# Shaping an antibody against mL53, one mutant at a time

An arginine juts from a helix of the target, large ribosomal subunit protein mL53 from Chytridiomycetes, with other arginines nearby and hydrophobic side chains on a neighboring loop and strand. The binder is an antibody Fv, made of a heavy and a light variable domain. Nothing here comes from a binding experiment: every structure and every outcome is computed.

Target sequence: MLKFIDRIVVNFAPLNPASRSARAFLQRLVTDGNRQSNPKCNVVINMSDKVGKPTIEVLYTNKQALKLDTETLTAAEIAKDVNRLSKRLQLEEDIAQSG

Starting design: VH: QVQLQQPGAEVVKPGASVRLSCKASGYYFAYFFMNWVKQRPGQGLEWIGNIFPFNGYTNHNEKFKSKATLTADTSSSTAYMQLSSLTSDDSAVYYCARILIDYDALAYWGQGTTLTVSS VL: DVQMTQSPASLSVSVGETVTITCRASENVDNDLAWYQQKQGKSPQLLVYAASNLEAGVPSRFSGSGSGTQYSLKINSLQSEDFGSYYCQHYLYYPPTFGSGTKLEIK

Predicted starting complex, target first:
Amino acid sequence: MLKFIDRIVVNFAPLNPASRSARAFLQRLVTDGNRQSNPKCNVVINMSDKVGKPTIEVLYTNKQALKLDTETLTAAEIAKDVNRLSKRLQLEEDIAQSG
Amino acid sequence: QVQLQQPGAEVVKPGASVRLSCKASGYYFAYFFMNWVKQRPGQGLEWIGNIFPFNGYTNHNEKFKSKATLTADTSSSTAYMQLSSLTSDDSAVYYCARILIDYDALAYWGQGTTLTVSS
Amino acid sequence: DVQMTQSPASLSVSVGETVTITCRASENVDNDLAWYQQKQGKSPQLLVYAASNLEAGVPSRFSGSGSGTQYSLKINSLQSEDFGSYYCQHYLYYPPTFGSGTKLEIK
């Protein structure tokens, strides 16, 4: 989810089969549910034949960064990895509000 | 509820150009390749090319590279294909089609535009 | 370009029969293969993607199989609504290419 994300950068070469999962992640990311969770999240798409290895780069609201080499990951695995820190940040928020 | 809307028919004279349209709804138009496919009567299906509307990136079947020009207007969610220097060989049904999310199989099709090139 | 050789070109069958349509690619397409149904006067409809995955809403009597260069579409217990034309397509390399089609007619 995008709640705790300031920016996602998706880098892929569209004709490279290894880029398929990064493209699919982008397509899942732009569904109504994800966009509604943080309309201010900056989604940057770098689509070029010059991109060698596809990557996803995430900047979270706490300024932590994640970079994924997505060549060997499915779109679901990419989403799981991106969500791992978001879930931790959600837990920290929930604890702070209950105290 | 992905929908692709195409005009049913176009009649044009040889040597002219035509611009075929495909209006999309029910999804985020800019982030999915839009594909174009030709079908002549009694002949099979031929992939013409596709466009990524976000940035206008295109791929063409080499056979159609000089014949077809692909564009997209994200503000109207409409893809266009211009066919130039029309001949009788261009008379066909032309489909627009969108891929699945995880696979490049063509899951959503317009109803097709029947192009007739007639003197 | 990858050539897709589809057989048979036409088939006349009765309701309730089992039909198999085959598709051979001129090179490995690594299961990036789709099957489409097209009824007279209508757009193609996706039946199978990734060689063996059924598209949503497609009846379970349809199944896809194969790998490498050899792929098949099977229709168990044919229904009257199944007649029409069937096309295979690879989508591994550009350009994606289609088989020449199989016309399935009711006997």

Numbering runs sequentially along each chain and follows no antibody scheme. Each mutant is made from the working design, the best so far, and compared with it.

## Heavy Y28R, Y57W and D102L

The starting design has no reliable placement on the target, so its contacts are unknown. What happens when heavy Y28R, Y57W and D102L alter CDR-H1, CDR-H2 and CDR-H3 at once?

Prediction: The modelled interaction gets weaker, and the starting design is retained. The mutant cannot be placed reliably either, so no contact explains the loss and no single replacement can be blamed.

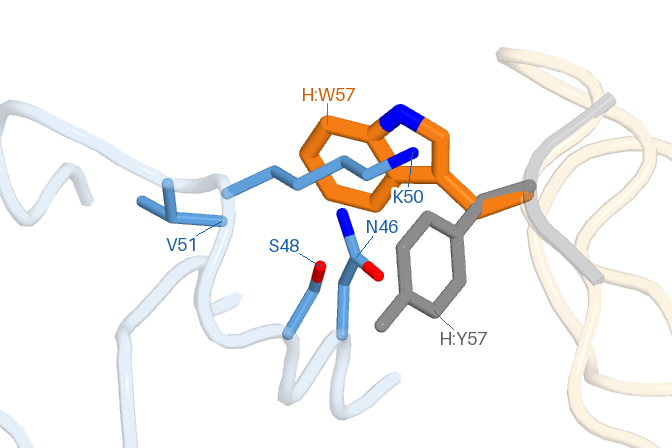
Heavy Y57W near target N46, S48, K50 and V51, with the old binder laid onto the new pose, the old side chain in gray, the new one in orange and target residues in blue. Here and below, any dashes link polar atoms that lie close in one sampled model; the text counts only contacts that most of the models share.

## Heavy Y31N

Heavy Y31 in CDR-H1 likewise has no known partners. What does Y31N, which trades its ring for a small amide, do?

Prediction: It is predicted to impair binding and is dropped. The placement remains uncertain, so the loss of useful aromatic surface is only a guess at the cause.

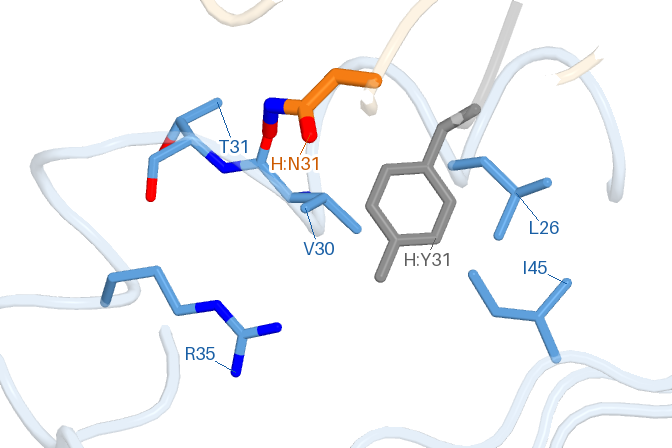
Heavy Y31N with target L26, V30, T31, R35 and I45.

## Heavy F32W

Next along CDR-H1 is heavy F32, also without assignable contacts. How does the larger ring of F32W fare?

Prediction: The mutant is a better predicted binder and becomes the working design. It has a defined pose, in which heavy W32 rests against target Q27. The broad indole plausibly covers this part of the helix more fully than a phenyl ring can.

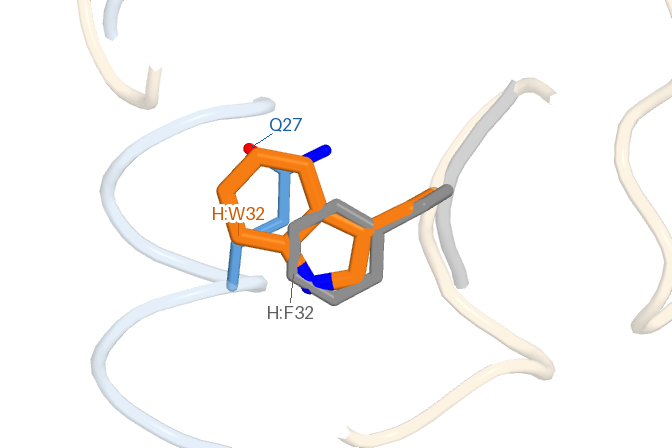
Heavy F32W beside target Q27.

## Heavy F54Y

Heavy F54 in CDR-H2 lies against I45 on a target strand. Does adding a hydroxyl through F54Y matter?

Prediction: The modelled interaction is about the same, and phenylalanine stays. Tyrosine also lies against target I45, which suggests that the ring they share does the work in this design.

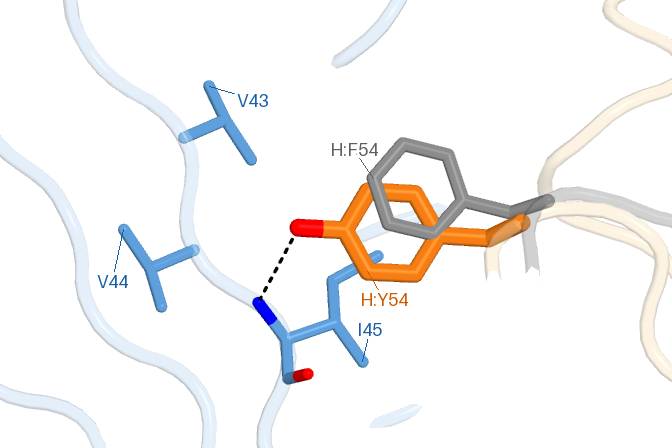
Heavy F54Y with target V43, V44 and I45.

## Heavy D104I

Heavy D104 in CDR-H3 forms salt bridges with target R20 and R23. What follows when D104I puts a branched hydrophobic side chain there?

Prediction: The modelled interface deteriorates sharply, so aspartate is kept. The mutant no longer settles into a trustworthy pose. Isoleucine cannot pair with arginine's positive charge, and that pairing probably helps anchor the antibody.

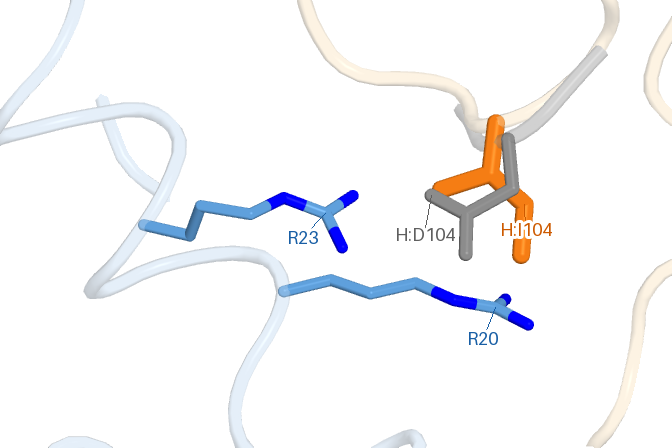
Heavy D104I near target R20 and R23, with the mutant laid onto the earlier design's pose.

## Heavy N55F

Heavy N55 in CDR-H2 only grazes target M47. What is the effect of offering that methionine an aromatic neighbor with N55F?

Prediction: The replacement is computed to be highly unfavorable and is discarded. No dependable pose remains to show why. One possibility is that the loop needs a small residue here, either for space or for a backbone turn that asparagine adopts easily.

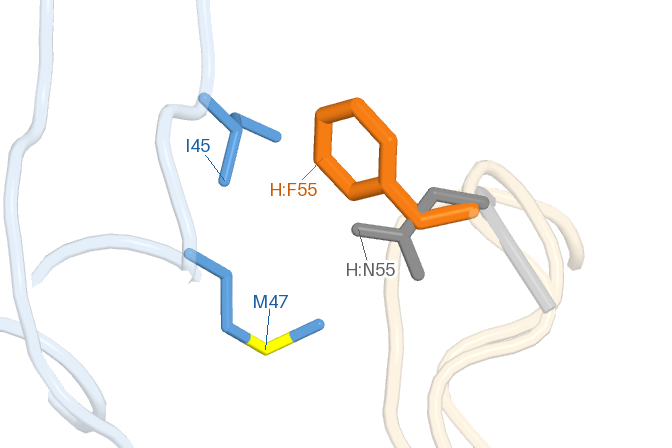
Heavy N55F with target I45 and M47.

## Heavy F52A

Heavy F52 in CDR-H2 presses against target I45 and M47. What if F52A trims it to a methyl group?

Prediction: The modelled interaction gets much weaker, and phenylalanine remains. The mutant's position on the target becomes uncertain. Alanine is probably too short to cover the hydrophobic face of the strand.

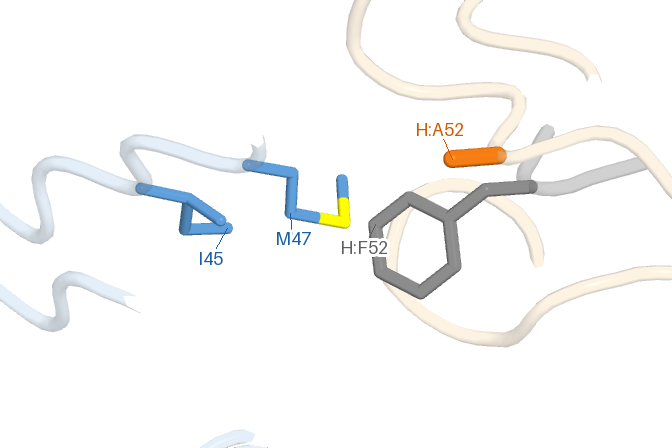
Heavy F52A with target I45 and M47.

## Heavy Y57N

Heavy Y57 in CDR-H2 sits against target P14 and M47 and hydrogen-bonds to target D49. How does the shorter polar side chain of Y57N compare?

Prediction: This is a far poorer predicted binder, with no reliable placement, and tyrosine is retained. Asparagine can form hydrogen bonds, but it likely lacks the shape and reach to cover target P14 and M47 while also meeting D49.

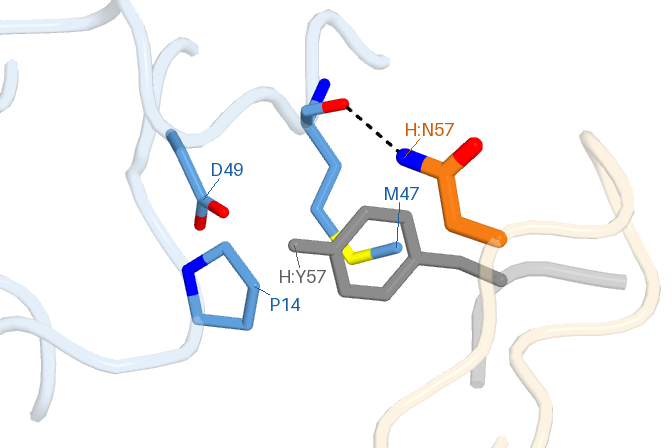
Heavy Y57N among target P14, M47 and D49.

## Heavy I99R

Heavy I99 in CDR-H3 makes only glancing contact with target R23. What comes of I99R, which introduces a long, positively charged side chain?

Prediction: It is predicted to improve binding and joins heavy F32W in the working design. Heavy R99 lies against target Q27, although its charge sits close to the like charge of target R23.

Contacts also shift elsewhere. Heavy W32 reaches target V30, heavy F52 reaches target L26, and light D30 forms a salt bridge with target R20. Meanwhile heavy Y28 leaves target V30, heavy F54 leaves target I45, and heavy D104 loses its bridge to target R20. The new packing and wider rearrangement may outweigh the repulsion.

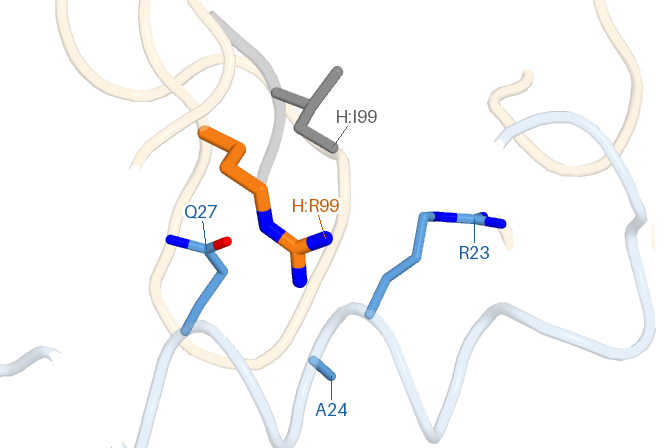
Heavy I99R with target R23, A24 and Q27.

## Heavy R99I, D102E and L106F

In CDR-H3, heavy R99 touches target Q27 near R23, heavy D102 forms a salt bridge with target R28, and heavy L106 has no consistent target partner. What do R99I, D102E and L106F do together?

Prediction: The modelled interface improves, and all three replacements are carried forward. The restored heavy I99 again just brushes target R23. Heavy E102 gives up the salt bridge, lies against target A24 and hydrogen-bonds to the backbone of target A75. Heavy F106 makes no lasting contact with the target.

Heavy Y28 gains hydrogen bonds to the backbone and side chain of target D32, and heavy F54 returns to target I45. The contacts of heavy W32 with target V30, heavy F52 with target L26 and light D30 with target R20 disappear. Glutamate's extra reach, relief of charge repulsion and altered loop support could each contribute, but this mutant does not separate them.

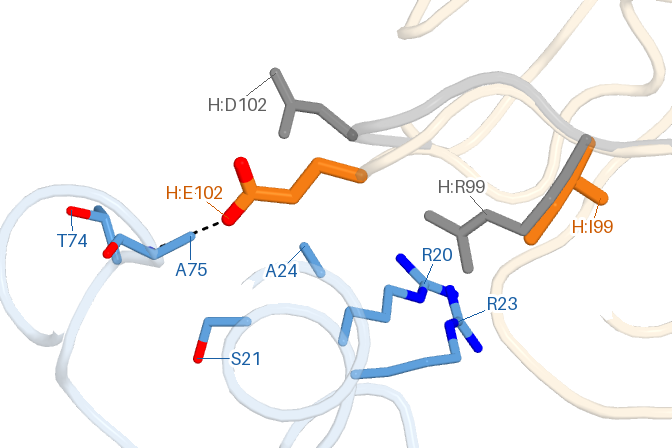
Heavy D102E and R99I with target R20, S21, R23, A24, T74 and A75, the old binder laid onto the new pose.

## Heavy N55Y

Heavy N55 still scarcely reaches target M47. How does N55Y, bringing both a ring and a hydroxyl, affect the design?

Prediction: It is predicted to impair binding severely and is not kept. Heavy Y55 contacts target I45 and M47 and hydrogen-bonds to the I45 backbone, but heavy F52 loses its contact with I45. Together with heavy N55F, this suggests that a large ring here crowds its neighbors or distorts the loop. New contacts need not add up to a better interface.

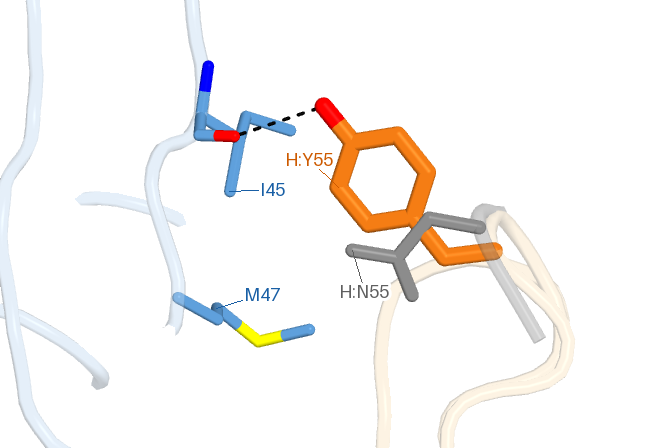
Heavy N55Y with target I45 and M47.

## Light Y94F

Light Y94 in CDR-L3 leans on L15 in a target loop. What happens when Y94F removes its hydroxyl?

Prediction: The replacement is computed to be unfavorable, so tyrosine stays. Phenylalanine still meets target L15, and the contacts do not explain the difference.

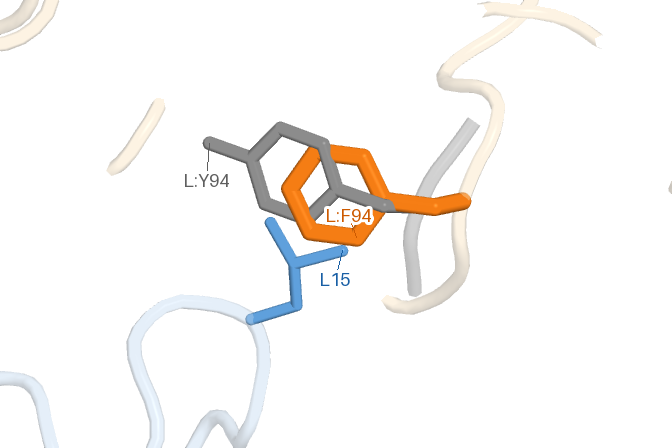
Light Y94F beside target L15.

## Heavy F54Y with the altered CDR-H3

Heavy F54 rests on target I45 in a working design that now carries heavy E102 and F106. What does F54Y do in this setting?

Prediction: The mutant is a poorer predicted binder and is set aside. Heavy Y54 keeps the contact with target I45 and hydrogen-bonds to its backbone, while heavy Y28 loses its bond to the backbone of target D32. The hydroxyl may shift the antibody at the expense of a bond that the earlier design lacked, which would fit the neutral result there.

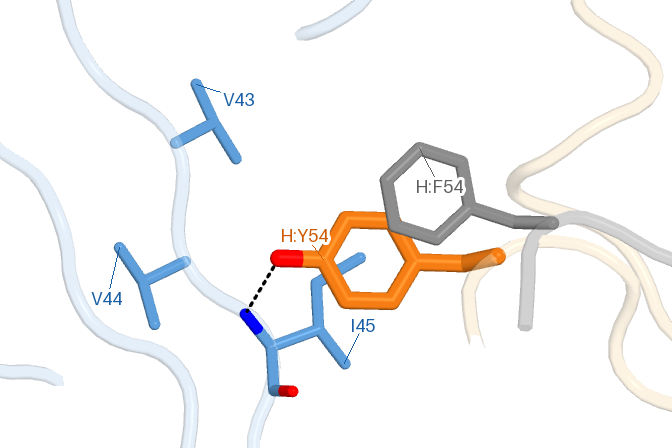
Heavy F54Y alongside target V43, V44 and I45.

## Heavy D104S

In the working design, heavy D104 lies against target R20 and forms salt bridges with R20 and R23. What results from D104S, which leaves a small polar side chain without a charge?

Prediction: The modelled interaction gets far weaker, and aspartate is retained. The antibody adopts a different pose, with heavy S104 hydrogen-bonding to target N42. Since neither serine nor isoleucine can stand in, the negative charge is probably what this position needs.

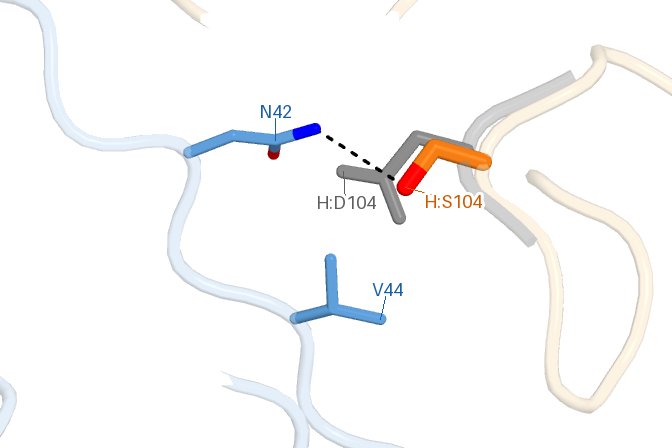
Heavy D104S near target N42 and V44, with the old binder laid onto the new pose.

## Heavy Y31F, N55Y and Y57R

Heavy Y31 touches target V30 and I45, and its backbone hydrogen-bonds to target Q27. Heavy N55 skims target M47, while heavy Y57 covers target P14 and M47 and bonds to D49. How do Y31F, N55Y and Y57R fare in combination?

Prediction: The modelled interface deteriorates greatly, and none is adopted. Heavy F31 preserves the tyrosine's contacts. Heavy Y55 again meets target I45 and M47 and bonds to the I45 backbone. Heavy R57 keeps target M47 and forms a salt bridge with D49, but no longer covers P14.

Elsewhere, heavy F52 and F54 both lose target I45, and heavy I101 loses target R28. Heavy N55Y is very costly alone and could account for the result, leaving the effects of the other two unresolved.

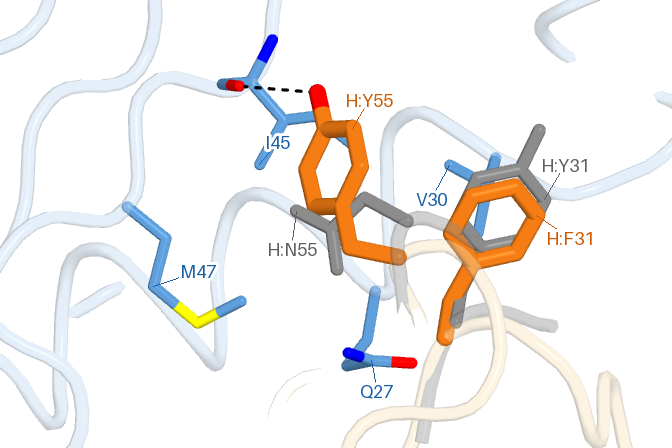
Heavy Y31F and N55Y with target Q27, V30, I45 and M47.

## Heavy I101W

Heavy I101 in CDR-H3 nestles against A24 and R28 on the target helix. What does the much bulkier side chain of I101W change?

Prediction: Predicted binding is essentially unchanged, and isoleucine stays. Heavy W101 keeps those partners, adds target A75 and hydrogen-bonds to the backbone of target A24. Heavy F52, however, loses target I45, so the gains and the loss may cancel.

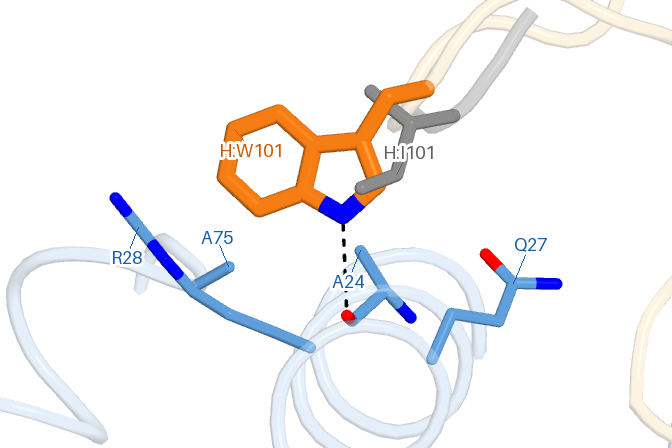
Heavy I101W with target A24, Q27, R28 and A75.

## The resulting design: heavy F32W, D102E and L106F

The best design overall differs from the start by heavy F32W, D102E and L106F. It is a far better predicted binder than the starting design, although confidence in its modelled interface is only moderate.

Final design: VH: QVQLQQPGAEVVKPGASVRLSCKASGYYFAYWFMNWVKQRPGQGLEWIGNIFPFNGYTNHNEKFKSKATLTADTSSSTAYMQLSSLTSDDSAVYYCARILIEYDAFAYWGQGTTLTVSS VL: DVQMTQSPASLSVSVGETVTITCRASENVDNDLAWYQQKQGKSPQLLVYAASNLEAGVPSRFSGSGSGTQYSLKINSLQSEDFGSYYCQHYLYYPPTFGSGTKLEIK

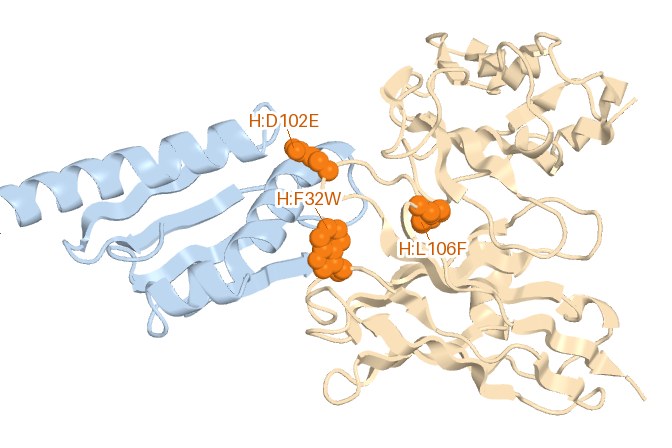
The whole final complex, with the target in pale blue, the binder in pale orange and the side chains that differ from the start as orange spheres.

## What does this target want from a binder?

The predictions favor negative charge facing target R20 and R23. Heavy D104 pairs with both, and hydrophobic and neutral polar replacements alike are very costly there. Light D32 also forms a salt bridge with target R20, and the backbones of light Y91 and L92 hydrogen-bond to it, though no mutant tests these positions.

They favor aromatic cover over the hydrophobic strand and loop: heavy F52 on target I45 and M47, heavy F54 on target I45, and heavy Y57 on target P14 and M47 with a hydrogen bond to D49. Tyrosine is preferred to phenylalanine at light 94, beside target L15. Heavy Y31, which meets target V30 and I45, is preferred to asparagine.

Along the helix, they favor tryptophan at heavy 32 against target Q27, while heavy 101 accepts isoleucine or tryptophan. Heavy E102 and F106 are supported only as part of a combined change, and heavy Y28 adds hydrogen bonds to target D32 in that setting.

The predictions argue against removing the charge at heavy 104, shrinking heavy F52 or Y57, and putting a large ring in place of heavy N55. A new contact should be weighed against whatever it displaces, particularly around target I45.